# Designing a minibinder against L-2-haloalkanoic acid dehalogenase

A binder for this site on L-2-haloalkanoic acid dehalogenase from Bacillaceae has to deal with mixed chemistry. Aliphatic side chains lie among acids, bases and exposed backbone, and covering one kind of group risks stripping water from another.

Target sequence: MKAILFDLDGTLFNRDLALMNFAEMQYDNWEELHSKLTREQYTELFLRLDKNGYVWKDAVYKTIAKKLELSAQPEDLLKDYQVNFHTSCAPCEITADVMKTLKAKGLKLGIITNGFTEFQRKTIQTMGIEDFFDVVVISEEAGLRKPDTAIFQLALKIMNIEPKYAVYVGDHPENDVKAAMDAGLNAIWMKTKHYNQADHADWHISRIEEVLEVPFIRGK

Starting minibinder: MSSLSFDFSFFRFLSSSDDDDDDDDRYPRARRLYRAALRFLVENSDKFSPEEWKEAVEEVLEKLEKLFAKFGLAKKFKPDIRILELLLKAAER

Computed backbone of the complex, before any changes:
């Protein structure tokens, strides 16, 4: 293996924990919410309505504003999310140590993520890991998105790496695992509670540091 | 040698508007052109010799930069142009 590429959300950081931390911060800062429900109730509602990212945040906040009969506009809550979510993705020393170890093995590192350019870059910057990566491909700026194999091909062309010498790590069975394998990469499935199986993956991990124990990475 | 090249005929669509106050589809058209050009390069990269590939990437980059500057879109497409610059840098190796 010459390269390892990662999904961002749910792979390089715990997205559920970051969302929970953000919802708590948003609750604390929006006093009207305090008269409607508890901190725990708001956090549970927010995470339930998000449906692991399958529901756009504008729809999430429209539902919240309507359900709670808020005087606050849903667009203001949405802007708070867009501007401030990244602060809930505080640096993870374990993730940084894994990236450092992989670089020390001579591997090129990449990120391939579906999302908005500025939103995803703020997250990567706040995590303190940006400088480890030889390429960061974000679907909005690339004009390509997972599961389209072209986004994997783009990242690999920038890195000058043939697909068979690259591995992709992601949590989504189709967008990450299947799509990477369709593009000719090896695939590691990051297990999360949101997906039951990705049987076609070459390897399974539950935590990012386990990537160092994968045989075709460890033997590098 | 490949004679494959990207069709920039979309330039006509971007230049067809002359009214600043009601033609707001320049950005969507420019987005489609960028997407088409990048996809062409990525999907056809193995049909080029290394020298032809570098030339193809360089041509796309130069034409899109000029186009986006002409229509006041350079700032909006700066991240996208950086993708092409990275691709060109890789092709020079």
């Amino acid at each position: 293996m010459k390269a390892i590429l990662f999904d961002l959300d749910g792979t390089l950081f715990n997205r559920d924990l970051a969302l929970m931390n953000f919802a708590e911060m948003q609750y604390d800062n929006w006093e009207e919410l305090h008269s409607k429900l508890t901190r725990e109730q708001y956090t549970e509602l927010f995470l339930r309505l998000d449906k692991n990212g399958y529901v756009w945040k504008d729809a999430v906040y429209k539902t919240i504003a309507k359900k709670l009969e808020l005087s606050a506009q849903p667009e203001d809550l949405l802007k708070d999310y867009q501007v401030n979510f990244h602060t809930s993705c505080a640096p993870c020393e374990i993730t940084a140590d894994v990236m450092k170890t992989l670089k020390a093995k001579g591997l090129k590192l990449g990120i391939i993520t579906n999302g908005f350019t500025e939103f995803q870059r703020k997250t990567i910057q706040t995590m303190g890991i940006e400088d480890f990566f030889d390429v960061v491909v974000i679907s909005e700026e690339a004009g390509l998105r997972k599961p389209d194999t072209a986004i994997f091909q783009l990242a690999l062309k920038i890195m000058n790496i043939e697909p068979k010498y690259a591995v992709y790590v992601g949590d989504h069975p189709e967008n990450d695992v299947k799509a990477a394998m369709d593009a000719g990469l090896n695939a590691i499935w990051m297990k999360t509670k949101h997906y039951n199986q990705a049987d076609h993956a070459d390897w399974h991990i539950s935590r990012i540091e386990e990537v160092l124990e994968v045989p075709f990475i460890r033997g590098k | 040698m490949s004679s494959l090249s990207f069709d920039f005929s979309f330039f006509r669509f971007l230049s067809s508007s002359d009214d600043d106050d009601d033609d707001d589809d320049r950005y969507p058209r420019a987005r489609r052109l960028y997407r088409a050009a990048l996809r062409f390069l990525v999907e056809n990269s193995d049909k080029f010799s290394p020298e032809e590939w570098k030339e193809a990437v360089e041509e796309v980059l130069e034409k899109l930069e000029k186009l986006f500057a002409k229509f006041g879109l350079a700032k909006k497409f700066k991240p996208d142009i950086r993708i092409l610059e990275l691709l060109l840098k890789a092709a020079e190796r």

Every structure here is predicted, and every verdict on binding is computed from those structures rather than measured. The binder has 93 residues, and all residues named with numbers above 100 are the target's. Each step edits the template, meaning the best design so far.

1. D80P replaces an aspartate in binder helix 3 that lies against the target's Glu141. With this edit, predicted affinity increases, and the variant becomes the template. Pro80 only grazes Glu141, while Leu38 gains a contact with Leu144. Removing one of two neighboring negative charges is a likely benefit.

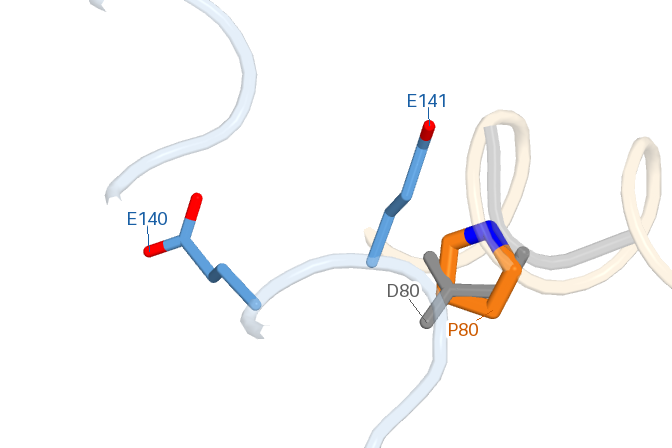
D80P beside target Glu140 and Glu141, with the old side chain gray, the new one orange and target residues blue. Throughout, dashed lines are the polar contacts of just the one model drawn; some don't hold up in repeat predictions, and the text doesn't count them.

2. R31G/Y34R/V42I/A90P alters helices 1 and 3. Arg31 and Tyr34 hydrogen-bond to the backbone of Glu140 and Glu141 respectively, Val42 sits against Ala150, Gln153 and Leu154, and Ala90 touches Ile158 while its backbone bonds to Asn160. The modeling suggests much looser binding, and the template stays. No reliable placement of the binder emerges. Glycine and proline could both destabilize helices, but no edit can be singled out.

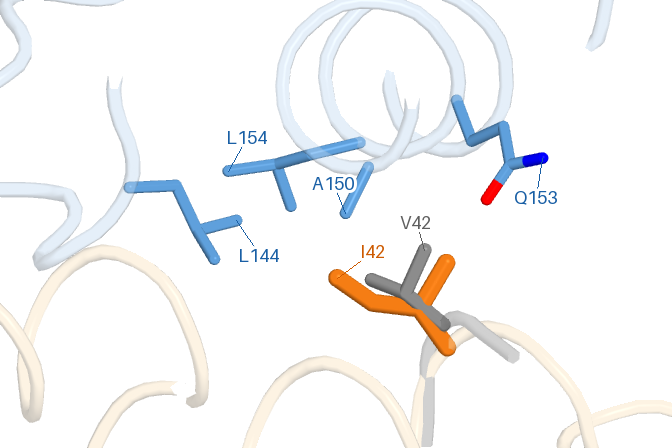
V42I with target Leu144, Ala150, Gln153 and Leu154.

3. R35Y/L86Y puts tyrosines where Arg35 in helix 1 touches Gly143 and Leu86 in helix 3 touches Ile158. Computed affinity falls steeply, and the pair is dropped. Tyr35 bonds to the Glu140 backbone and covers Ala142 and Gly143, while Arg31 loses its bond to that backbone. Tyr86 still meets Ile158, so the contacts alone do not explain so large a loss.

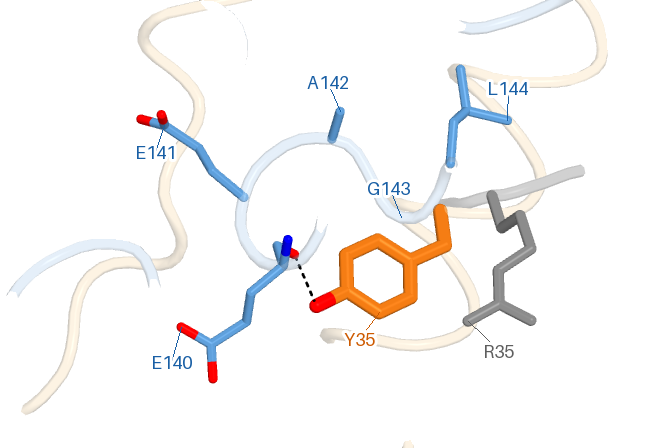
R35Y against the target stretch from Glu140 to Leu144.

4. V42K/R82K changes the valine beside Ala150, Gln153 and Leu154, and a helix 3 arginine that pairs with Glu141 but also lies near Arg121. The change seems to hurt predicted binding badly and is not kept. The model finds no dependable binding mode. Placing a lysine charge against Ala150 and Leu154 is a plausible cost, though R82K may contribute.

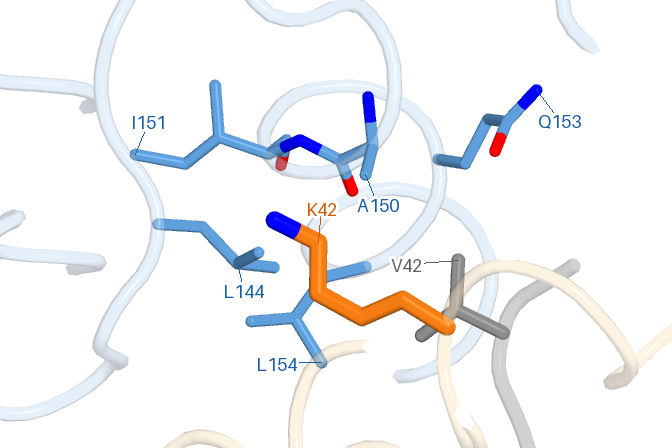
V42K, overlaid on the template's pose, near target Ala150, Gln153 and Leu154.

5. R35Y/L86Q again replaces the arginine on Gly143 and the leucine on Ile158. With both included, the binder is expected to track the template closely, and the template is retained. Tyr35 makes the same contacts as in step 3, and Gln86 touches Ile158. The two variants differ only at position 86, which points to Tyr86 as the earlier liability, perhaps because its ring is too bulky there.

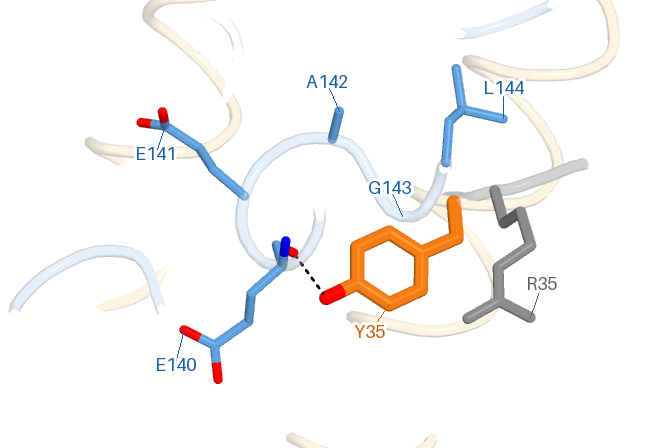
R35Y with target Glu140, Ala142 and Gly143.

6. V42I/A90I enlarges two small side chains, Val42 beside Ala150 and Leu154, and Ala90 beside Ile158. Predicted affinity decreases sharply, so neither is kept. Ile42 no longer meets Ala150, and Ile90 reaches Lys157 but lacks the backbone bond to Asn160. Ser45 also leaves Lys157, and Leu87 leaves Leu154, as though the extra bulk shifts the helices.

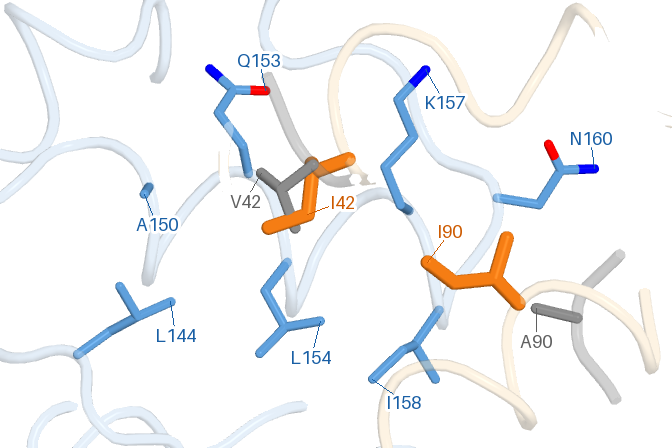
V42I/A90I with target Ala150, Leu154, Lys157, Ile158 and Asn160.

7. L38Y replaces the helix 1 leucine that rests against Leu144 and Leu154. The modeling suggests that this greatly loosens binding, and Leu38 stays. The complex is too uncertain for its contacts to be read, but a large ring with a polar tip probably fits poorly against these leucines.

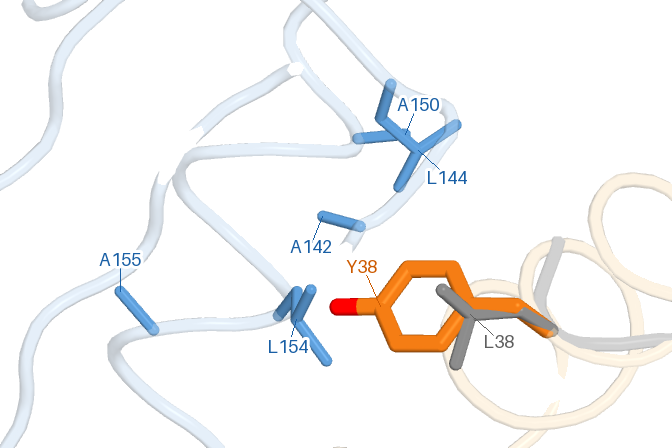
L38Y, superimposed on the template's pose, among target Ala142, Leu144 and Leu154.

8. R31Q/R35D/S45N/P79N edits residues that contact Glu140, Gly143, Lys157 and Glu141, in that order. Computed affinity falls a long way, and the set is discarded. Gln31 cannot keep the Glu140 backbone bond, although the other three retain their neighbors. Losing two arginines and adding an aspartate near an acidic stretch may be unfavorable, but the effects cannot be separated.

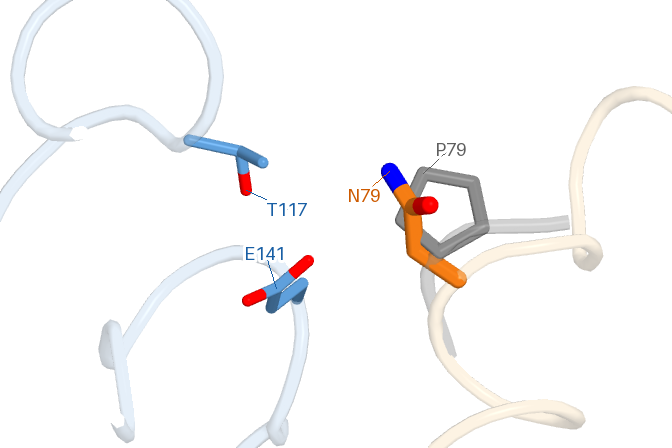
P79N beside target Thr117 and Glu141.

9. E43D/R93Q changes two peripheral residues: Glu43 in helix 1 brushes Gln153, and the terminal Arg93 brushes Ile158 and Asn160. The change seems to help predicted binding, giving a new template. Asp43 has no persistent target contact, and Gln93 only skims Asn160, so the contacts offer little explanation. Arg93 lies near Lys108 in the starting model, which makes reduced repulsion one possibility.

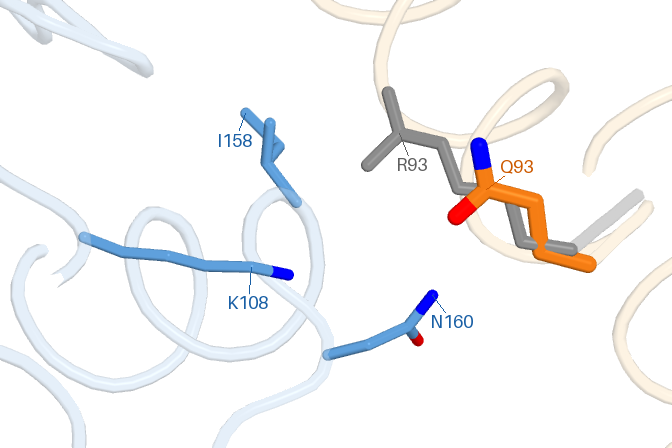
R93Q with target Lys108, Ile158 and Asn160.

10. L38A/P80H/R82W/I83D replaces Leu38 and Ile83, which both touch Ala142 and Leu154, along with Pro80 on Glu141 and Arg82 near Arg121. With these edits, the binder is expected to underperform the template by a wide margin, and they are dropped. No trustworthy pose results. Shrinking one hydrophobic residue and turning another into an acid beside Glu141 probably undermines the core, though the other edits may matter too.

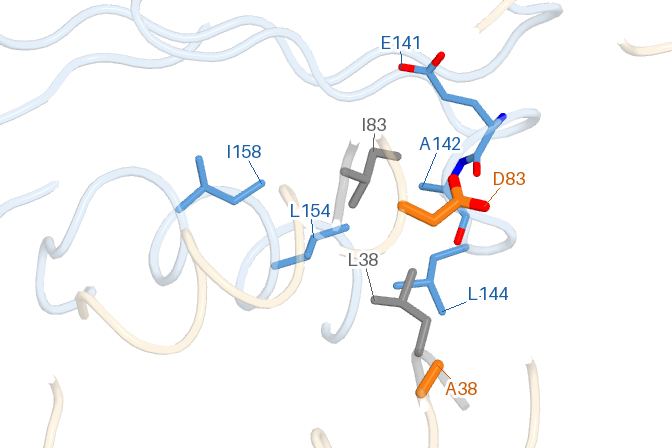
I83D and L38A, overlaid on the template's pose, near target Glu141, Ala142 and Leu154.

11. Y34G/V42A trims Tyr34, now resting on Ala142, and Val42, which spans Ala150 and Leu154. Predicted affinity decreases greatly, and the template stands. Gly34 makes no lasting contact, Ala42 reaches only Ala150, and Leu38 loses Leu154. Thinner packing and a glycine within the helix are both plausible causes.

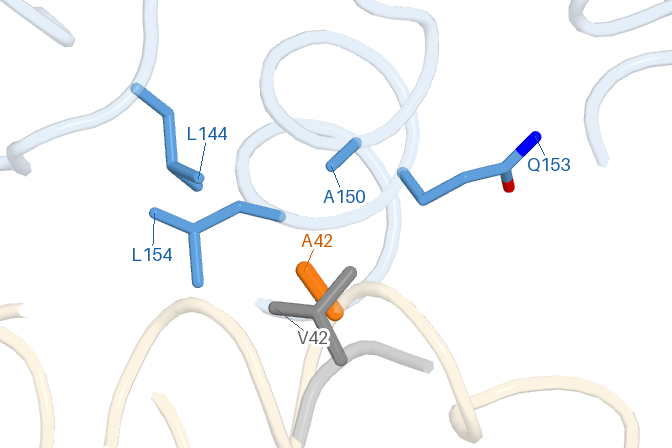
V42A with target Leu144, Ala150, Gln153 and Leu154.

12. W53Y/R82T changes the helix 2 tryptophan lying against Lys157 and the arginine near Arg121. The modeled complex suggests essentially unchanged binding, and the edits are not carried forward. Neither new residue holds a target contact, while Gln93 gains a hydrogen bond to Asn160. Either both positions matter little, or lost packing offsets relief of repulsion.

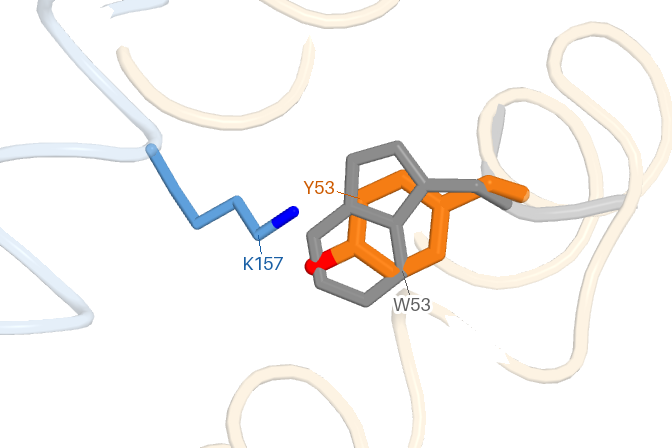
W53Y beside target Lys157.

13. S15A/Y34F/R35Y/P80N alters a loop serine with no stable target contact, plus the residues touching Ala142, Gly143 and Glu141 respectively. Computed affinity rises, and this becomes the template. Ala15 stays out of the interface and Phe34 touches it only lightly. Tyr35 bonds to the Glu140 backbone and covers Ala142 and Gly143, Asn80 bonds to the Glu141 backbone, and Arg39 gains Leu144. Neutral groups bonding to backbone plausibly suit this acidic edge. Still, Tyr35 brings no net gain in step 5, and no single edit can take the credit.

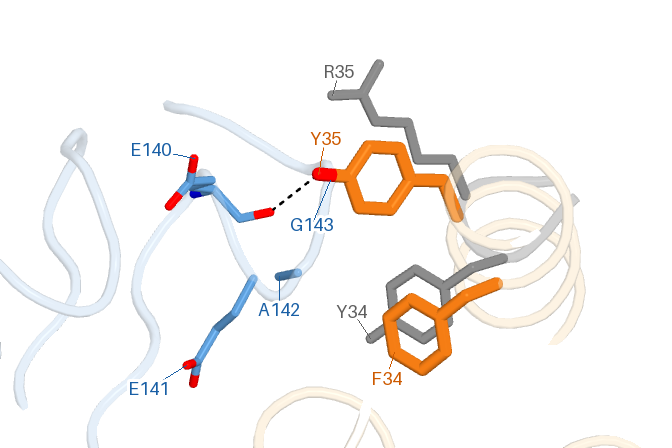
R35Y and Y34F along target Glu140, Glu141, Ala142 and Gly143.

14. L38F puts an aromatic ring where leucine touches Ala142 and Leu154. The change seems to hurt predicted binding severely and is rejected. Phe38 keeps both partners, but Arg39 loses Leu144. Since tyrosine also fares badly here, ring size or shape is a likelier problem than the hydroxyl.

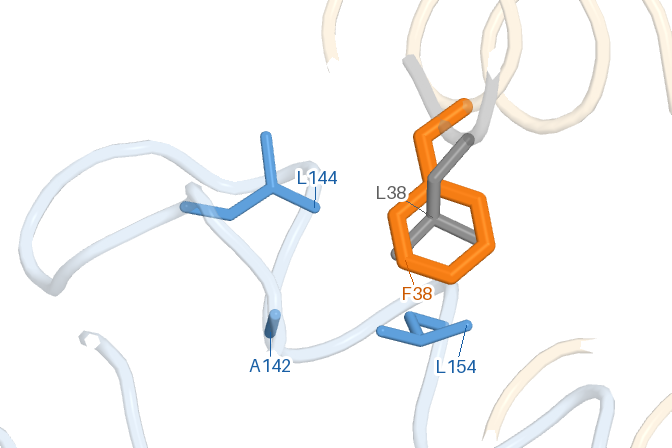
L38F among target Ala142, Leu144 and Leu154.

15. L38F/L86N replaces that same leucine together with the one on Ile158. With this pair, the binder is expected to fall far short of the template, which stays. Phe38 now meets Leu144 and Leu154, Asn86 still touches Ile158, and Val42 loses Leu154. L38F alone is enough for a large loss, so this says little about Asn86.

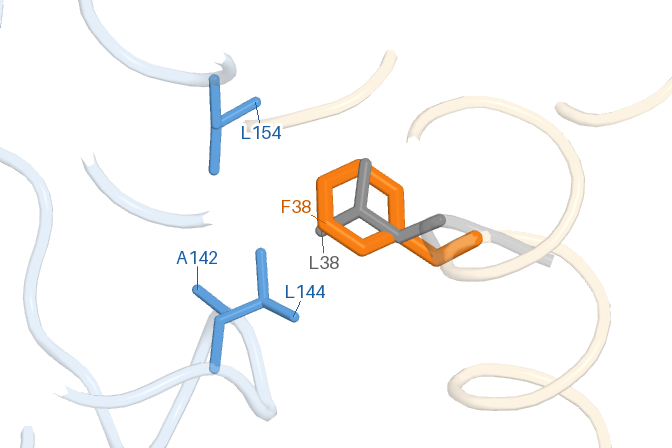
L38F in the double variant, with target Ala142, Leu144 and Leu154.

The best design is the template from step 13, which differs from the start by S15A/Y34F/R35Y/E43D/D80N/R93Q. It is predicted to bind far better than the starting design, and its interface is modeled with confidence.

Final sequence: MSSLSFDFSFFRFLASSDDDDDDDDRYPRARRLFYAALRFLVDNSDKFSPEEWKEAVEEVLEKLEKLFAKFGLAKKFKPNIRILELLLKAAEQ

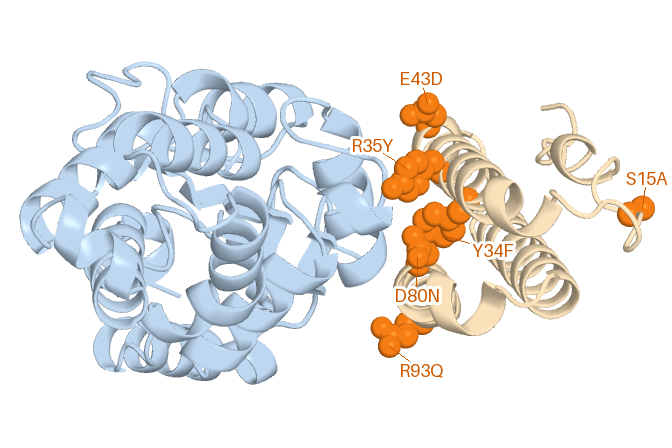
The final complex, with the target pale blue, the binder pale orange and side chains that differ from the start as orange spheres.

The predictions favor a closely fitted aliphatic core, with binder Leu38, Val42, Ile83 and Leu87 gathered around target Leu154, and Leu86 and Ala90 against Ile158. The evidence is clearest for leucine at 38, where either aromatic edit alone is costly. Valine at 42, isoleucine at 83 and alanine at 90 are supported only by combined edits, and Leu87 only by its contacts.

At the acidic edge, the favored design uses neutral side chains, Tyr35 and Asn80, to hydrogen-bond to the target backbone, and keeps the salt bridge from Arg39 to Asp148. Positions 53 and 82 appear more tolerant. The predictions argue against aromatic rings at 38, tyrosine at 86 and aspartate at 80. More tentatively, they also disfavor resizing or charging the core, adding acids near Glu140 and Glu141, and placing glycine in helix 1.